The target was a bacterial type II toxin-antitoxin system mRNA interferase toxin of the RelE/StbE family.

Target sequence: MTPYRLKIHKHVKKFLLSLSPEWRNRFYDKLEILRQNPRDSKQLDIKPMQGAGDAIYRLRIGQYRLIYQVVDQELVIFLMTAGSRGDVYK

Starting nanobody, numbered sequentially along the chain: EVQLVESGGGLVQAGGSLRLSCAASGFTISNSIMGWYRQAPGKQRVVVASIEPGDFINYPDSVKGRFTISRDNAKNTVYLQMNSLKPEDTAVYYCAKIDRSDSDKVHWGQGTQVTVSS

The predicted pose of the binder on its target:
């Protein structure tokens, strides 16, 4: 199976750089699994975003979440935004 | 309630330009992740532009340099300027609000058709 290419949004790059080395490594491990199978719900805590069909997903890693889109025709995963659950209390 | 209303679609010649508008109500666009998506018949709905709080903007390579997302916070409206249009840009274009709350929801407008003739 051909791995997907990651296209990482600027905000997500900044987010990853803001993490401790331990957390950054955990993200990289999960992202490698994601590249191999972007819908691997057995190894990853993922759900489709409600209302988005099979296009936009949420990946949970501990207290953090990553929103991503899968473009199967291009074998590309767009990493759109990331943050902690604390960012979502409104 | 969250409501998104797209406008500005139509028929345009290849090489031409169109500007899409997305009027938002029920929330403040400056605090939200907003995006433009497109879907051709039988194909996956895909992102063509996104804008986040703090004006962080991203485009896929297929439209980079041709499409520009912007917003007018006073009018609560998001725009997509599409230049150098190609027949492969033909699709229904949707405005989207990506909810970062625990609901994990995407809110869509009804879409506006863009048709690019060769």
């Amino acid at each position: 199976m051909t791995p997907y290419r990651l296209k990482i949004h600027k905000h997500v790059k900044k987010f990853l750089l803001s993490l401790s080395p331990e957390w950054r490594n955990r993200f990289y491990d999960k992202l490698e699994i994601l590249r191999q199978n972007p819908r691997d719900s057995k190894q990853l805590d993922i759900k489709p975003m409600q209302g988005a069909g099979d296009a936009i997903y949420r990946l949970r890693i501990g207290q953090y979440r990553l929103i991503y889109q899968v473009v199967d025709q291009e074998l590309v995963i767009f990493l759109m935004t990331a943050g902690s659950r604390g960012d979502v209390y409104k | 309630e969250v409501q998104l209303v797209e406008s500005g679609g139509g028929l345009v010649q290849a090489g031409g330009s169109l500007r899409l508008s997305c009027a938002a109500s029920g929330f403040t666009i400056s605090n939200s992740i907003m995006g433009w998506y497109r879907q051709a018949p039988g194909k996956q709905r895909v992102v063509v532009a996104s804008i986040e709080p703090g004006d962080f903007i991203n485009y896929p390579d297929s439209v980079k340099g041709r499409f520009t997302i912007s917003r007018d916070n006073a009018k609560n409206t998001v725009y997509l300027q599409m230049n150098s249009l190609k027949p492969e840009d033909t699709a229904v274009y949707y405005c989207a609000k990506i909810d970062r709350s625990d609901s994990d929801k995407v809110h869509w407008g009804q879409g506006t058709q863009v048709t690019v003739s060769s």

All structures and effects on binding described here were computational predictions, not measurements.

## Mutant 1: S101→A, K105→L, V106→W

In the nanobody's CDR3 loop, S101 made a backbone hydrogen bond to target R65, and K105 rested against target Q50. V106 touched target M49 and A52 and paired its backbone with Q50.

The mutant was predicted to bind far worse than the starting design, which remained the baseline. It had no reliable pose. Tryptophan may have been too large for the valine's place, though the other mutations could also have contributed.

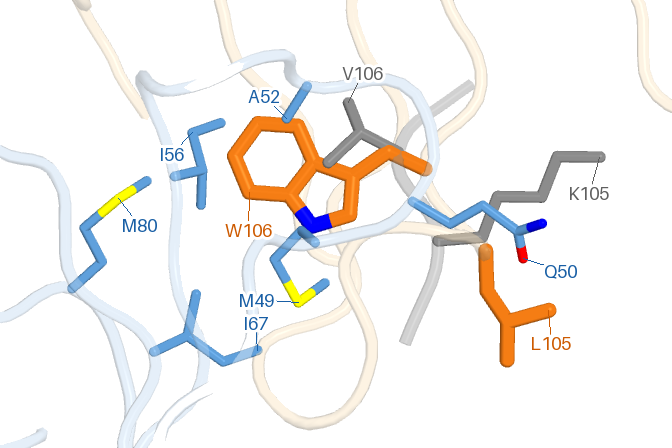
V106→W and K105→L on the starting pose near target M49, Q50 and A52, with old side chains gray, new ones orange and target residues blue. Dashes in these pictures mark polar contacts in a single prediction; the text follows the consensus of the predictions, so the two can differ.

## Mutant 2: N58→S, D104→S, V106→I

N58 in CDR2 touched target H9. In CDR3, D104 formed salt bridges with target R58 and R65, while V106 lay against target M49 and A52.

These mutations were expected to reduce affinity sharply, and no dependable complex emerged. Serine cannot balance the charge of two arginines, so losing the acid at 104 was a plausible cause.

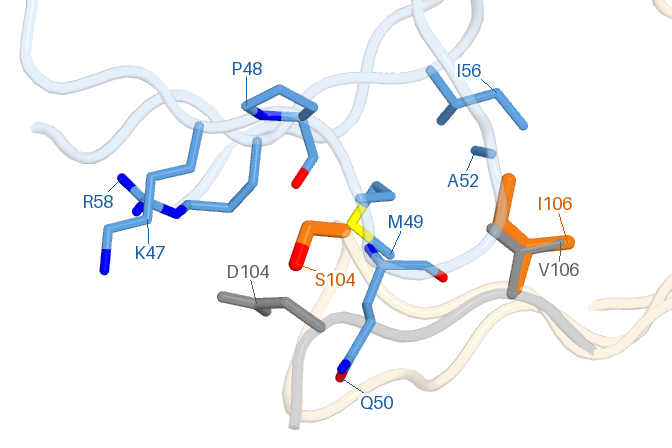
D104→S and V106→I on the starting pose near target M49, Q50 and R58.

## Mutant 3: E52→F, N58→F

Two polar CDR2 residues became aromatic. E52 had hydrogen-bonded to target H11, and N58 had touched target H9.

This pair was predicted to bind far better and became the baseline. F52 settled against target H9, F78 and M80, and F58 also met F78. In the framework, Y37 and Q44 gained hydrogen bonds to target Q69 and D54, respectively. The rings probably covered a hydrophobic patch that polar side chains had served poorly, although their separate contributions were unknown.

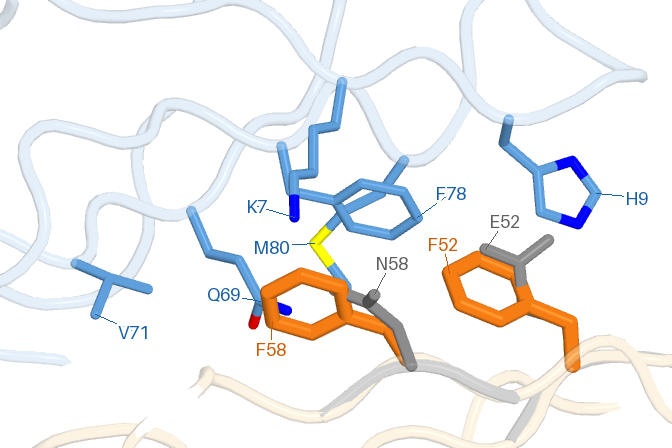
E52→F and N58→F near target H9, F78 and M80, with the old binder overlaid on the new pose.

## Mutant 4: I33→V, R100→Q, S101→I, V106→Y

I33 in CDR1 touched target T81, R100 lay across target I67 and T81, and S101 grazed target R65. V106 still met target M49 and A52.

The combination was predicted to bind far worse and could not be placed with confidence. Tyrosine might have disturbed the backbone pairing at 106, but no contacts were available to check this.

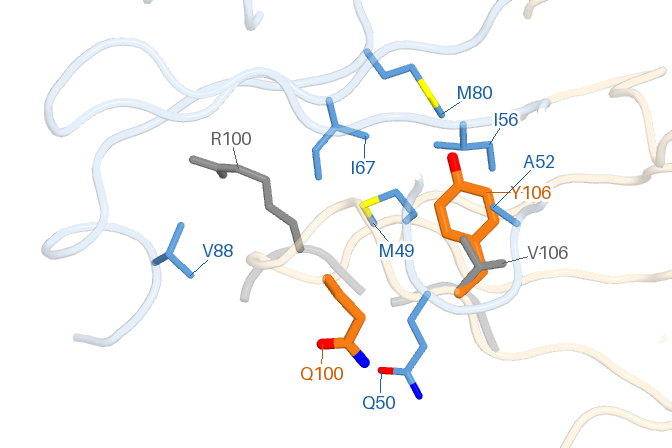
V106→Y and R100→Q on the baseline pose near target M49, A52 and I67.

## Mutant 5: F56→L, S101→F, D102→M, D104→Y

F56 touched target H9 and F78, S101 brushed target R65, and D102 had no steady partner. D104 held a salt bridge to R65.

The mutations were expected to reduce affinity. L56 touched target H9 and K10, F101 reached target V88, and M102 grazed target R85. Y104 kept the backbone bond to target Q50 and lay against both arginines, but the added packing apparently did not repay losses such as the salt bridge.

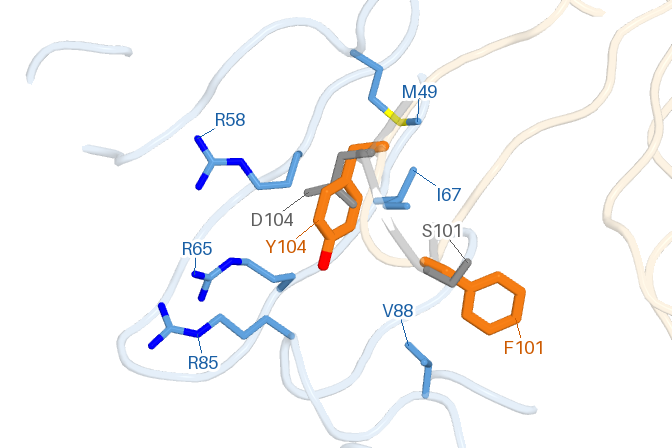
D104→Y and S101→F near target R58, R65 and V88.

## Mutant 6: F52→G, F56→V, D99→S, R100→K

F52 and F56 shared target H9 and F78, with F52 also reaching M80. D99 skimmed target M49, and R100 touched target I67 and T81.

This mutant was predicted to bind far worse. G52 and V56 retained contact only with target H9, S99 made glancing contacts, and K100 engaged target R65 and Y89. Uncovering the hydrophobic patch was the likeliest cost.

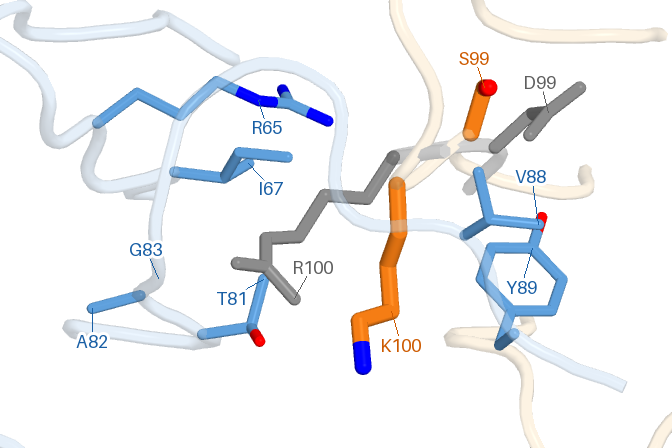
R100→K and D99→S near target R65, I67 and Y89.

## Mutant 7: I33→A, D99→W, S101→W, V106→N

I33 rested on target T81, and V106 on target M49 and A52. D99 and S101 only brushed target M49 and R65, respectively.

Together, the mutations were expected to reduce affinity greatly, leaving no trustworthy pose. Two tryptophans may have crowded the loop, and polar asparagine may have suited the valine's nonpolar neighbors poorly.

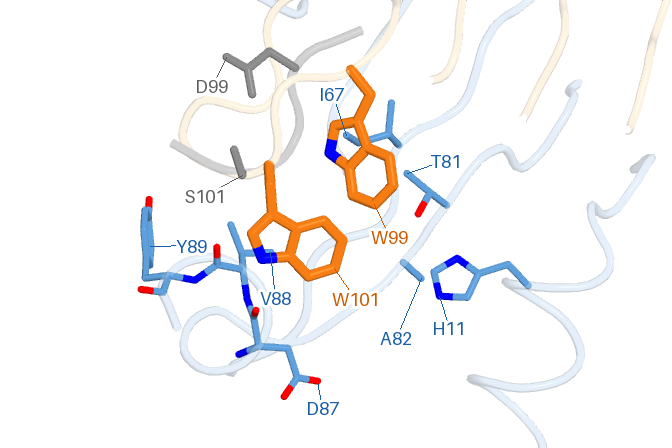
S101→W and D99→W on the baseline pose near target I67, V88 and Y89.

## Mutant 8: F56→T, F58→Y, R100→L, D104→A

F56 and F58 both contacted target F78. R100 touched target I67 and T81, and D104 paired with target R65.

The result was predicted to bind far worse, with no settled placement. It may have weakened the aromatic packing while also giving up the salt bridge.

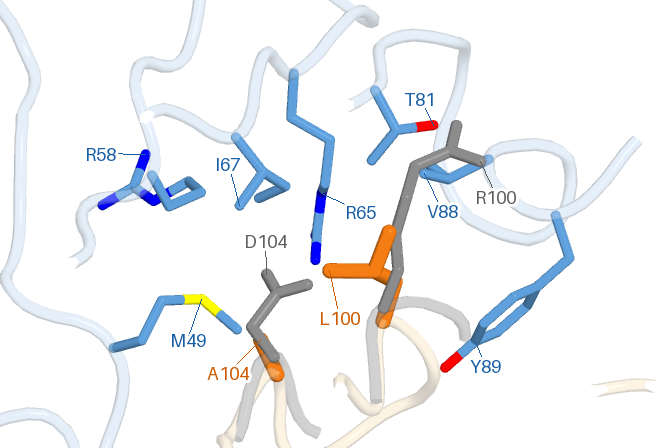
R100→L and D104→A near target R58, R65 and I67.

## Mutant 9: R100→P, S101→G, D102→A, D104→E

Within CDR3, R100 lay on target I67 and T81, while S101 and D102 offered little contact. D104 touched target M49 and R58 but formed a salt bridge only with R65.

These mutations were expected to enhance affinity, and all four entered the baseline. P100 kept the arginine's partners and added target V88, while G101 and A102 made no steady contacts. E104 formed salt bridges with both target R58 and R65. Glutamate's longer reach and proline's restraint on the loop could each have helped.

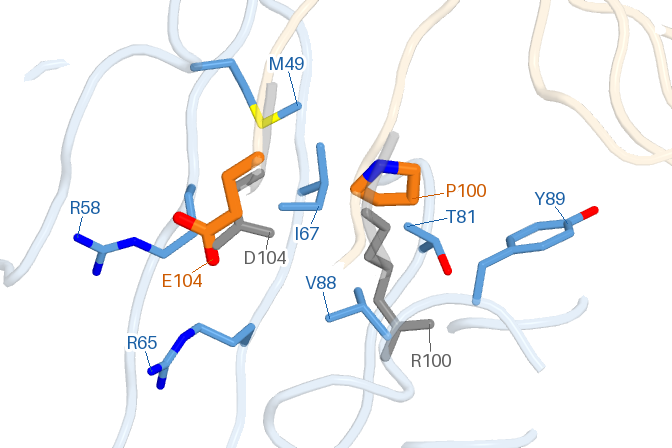
R100→P and D104→E near target R58, R65, I67 and V88.

## Mutant 10: F52→L, S103→P

In the new baseline, F52 touched target H9, F78, M80 and Y89, and S103 grazed target Q50.

The mutant was predicted to bind worse. L52 held on to H9 alone, while P103 still only grazed Q50. Leucine probably covered the patch less well than a broad ring, though proline could also have strained CDR3.

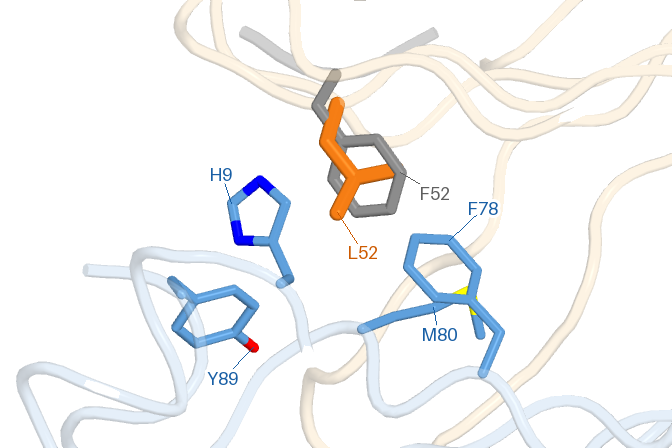
F52→L near target H9, F78, M80 and Y89.

## Mutant 11: S50→R, P100→L

S50 in CDR2 hydrogen-bonded to target Q69, and P100 touched target I67, T81 and V88.

This pair was expected to reduce affinity substantially. The nanobody adopted a different pose, with R50 bonding to target D54 and the Q50 backbone, and L100 meeting target I67 and Y89. Arginine may not have fitted the small serine's space, and its new salt bridge did not rescue the design.

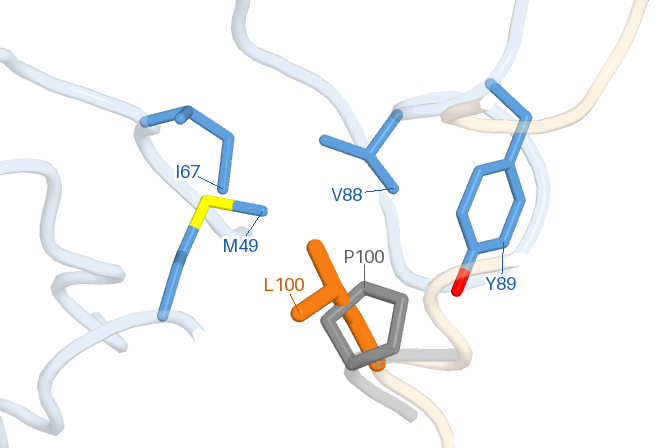
P100→L near target I67, V88 and Y89, with the old binder overlaid on the new pose.

## Mutant 12: F58→Q, S103→E

F58 leaned on target F78, whereas S103 made only slight contact with target Q50.

The mutant was predicted to bind far worse. Q58 touched target H9 instead of F78, E103 stayed peripheral, and the nanobody's Q44 and S50 lost their bonds to target D54 and Q69. Losing the ring-to-ring contact seemed the likelier cause.

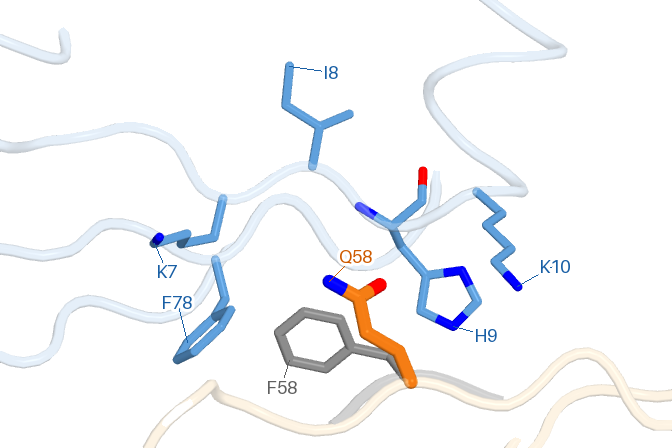
F58→Q near target H9 and F78, with the old binder overlaid on the new pose.

## Mutant 13: F56→E, I57→K, S103→G

F56 touched target H9 and F78, its CDR2 neighbor I57 had no steady partner, and S103 brushed target Q50.

The trio was predicted to bind better and became the baseline. E56 hydrogen-bonded to target H9 and lay against K10, while K57 and G103 added no contacts. An acid may have suited this polar, positively charged edge of the patch, although indirect effects of the other mutations remained possible.

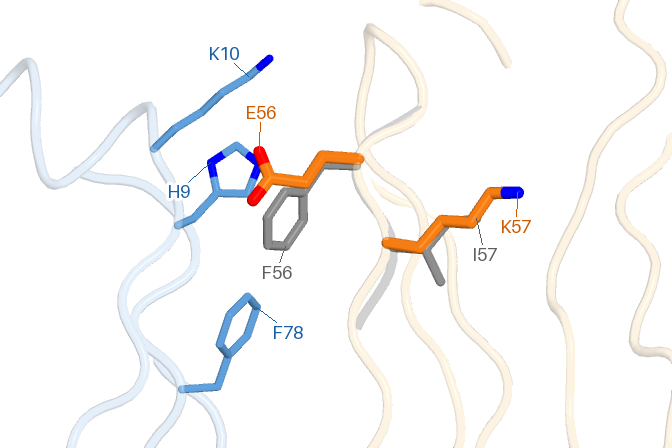
F56→E and I57→K near target H9, K10 and F78.

## Mutant 14: I33→K, E56→Q, P100→M, G101→I

I33 touched target T81, and E56 met target H9 and K10. P100 nestled against target I67, T81 and Y89, with G101 skimming Y89.

These mutations were expected to reduce affinity severely, and no convincing pose was found. Replacing both proline and glycine could have reshaped CDR3, but the cause remained unresolved.

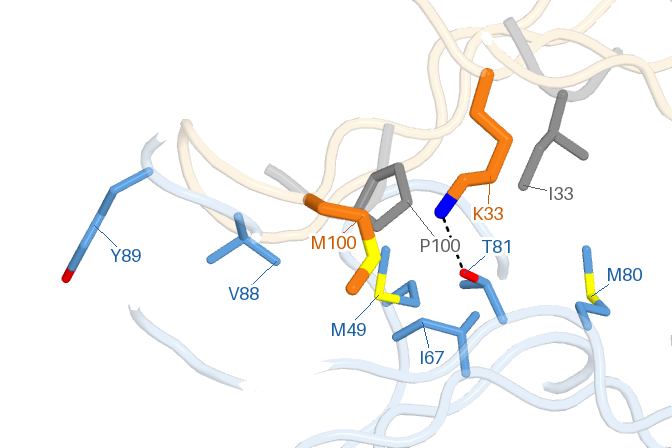
P100→M and I33→K near target I67, T81 and Y89.

## Mutant 15: F52→L, E56→F, I98→V

F52 covered target H9, F78 and M80, and E56 bonded to H9. I98 in CDR3 touched target I56 and M80.

This combination was predicted to bind worse. L52 kept the same partners, F56 traded the hydrogen bond for contact with target F78, and V98 no longer reached M80. Framework D61 also lost its salt bridges to target R5 and K7. Several small losses probably added up.

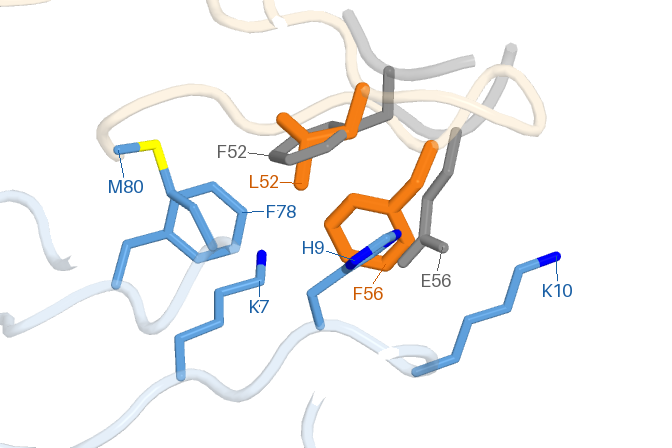
F52→L and E56→F near target K7, H9, F78 and M80.

## Mutant 16: F52→L, E56→F, A102→G

The same CDR2 mutations, facing target H9 and its neighbors, were combined with a change at A102, which grazed target Y89.

The set was expected to reduce affinity sharply. L52 again kept its partners, F56 touched only target H9, and G102 had no steady contact. The contacts did not clearly explain the larger drop than in mutant 15, though three consecutive glycines may have made CDR3 too flexible.

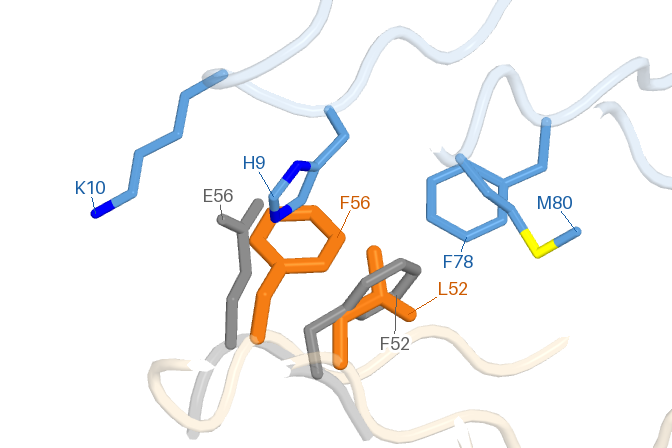
F52→L and E56→F near target H9, K10, F78 and M80.

## Mutant 17: I33→G, I98→T, G101→L

I33 rested on target T81, I98 spanned target I56 and M80, and G101 brushed target Y89.

The mutant was predicted to bind far worse. In a shifted pose, G33 merely grazed target Y89, T98 retained only M80, and L101 reached target D87. Removing both isoleucines probably took away hydrophobic support.

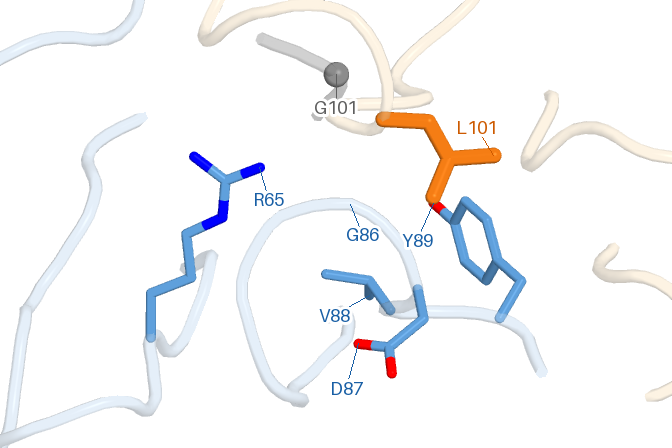
G101→L near target D87, V88 and Y89.

## What this target wanted

The best design was mutant 13, which also carried the mutations of mutants 3 and 9. It had a confidently modelled interface and was predicted to bind far better than the starting nanobody.

Final sequence: EVQLVESGGGLVQAGGSLRLSCAASGFTISNSIMGWYRQAPGKQRVVVASIFPGDEKFYPDSVKGRFTISRDNAKNTVYLQMNSLKPEDTAVYYCAKIDPGAGEKVHWGQGTQVTVSS

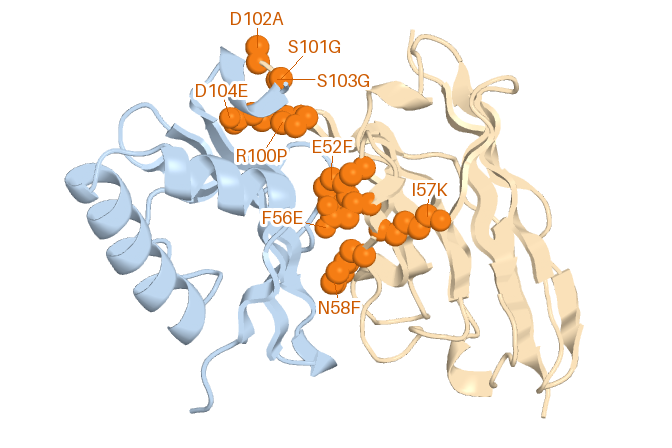
The final complex, with the target pale blue, the nanobody pale orange and mutated side chains as orange spheres.

In CDR2, the predictions favored phenylalanines at 52 and 58 over the patch around target F78 and M80, with glutamate at 56 beside target H9 and K10. In CDR3, they favored an acid at 104, preferably glutamate, facing target R58 and R65. They also favored proline at 100 against target I67, T81 and Y89, followed by small residues.

The best design retained hydrophobic I33, I98 and V106, with the backbones of E104 and V106 paired to target Q50. Polar contacts completed the interface: Y37 and S50 with target Q69, Q44 with target D54, and D61 with target R5 and K7.

The predictions disfavored mutants that removed either favored ring, neutralized 104, replaced V106, shrank I33 or I98, or put arginine at 50. Because every mutant combined mutations, these preferences were firmer for groups of residues than for any single position.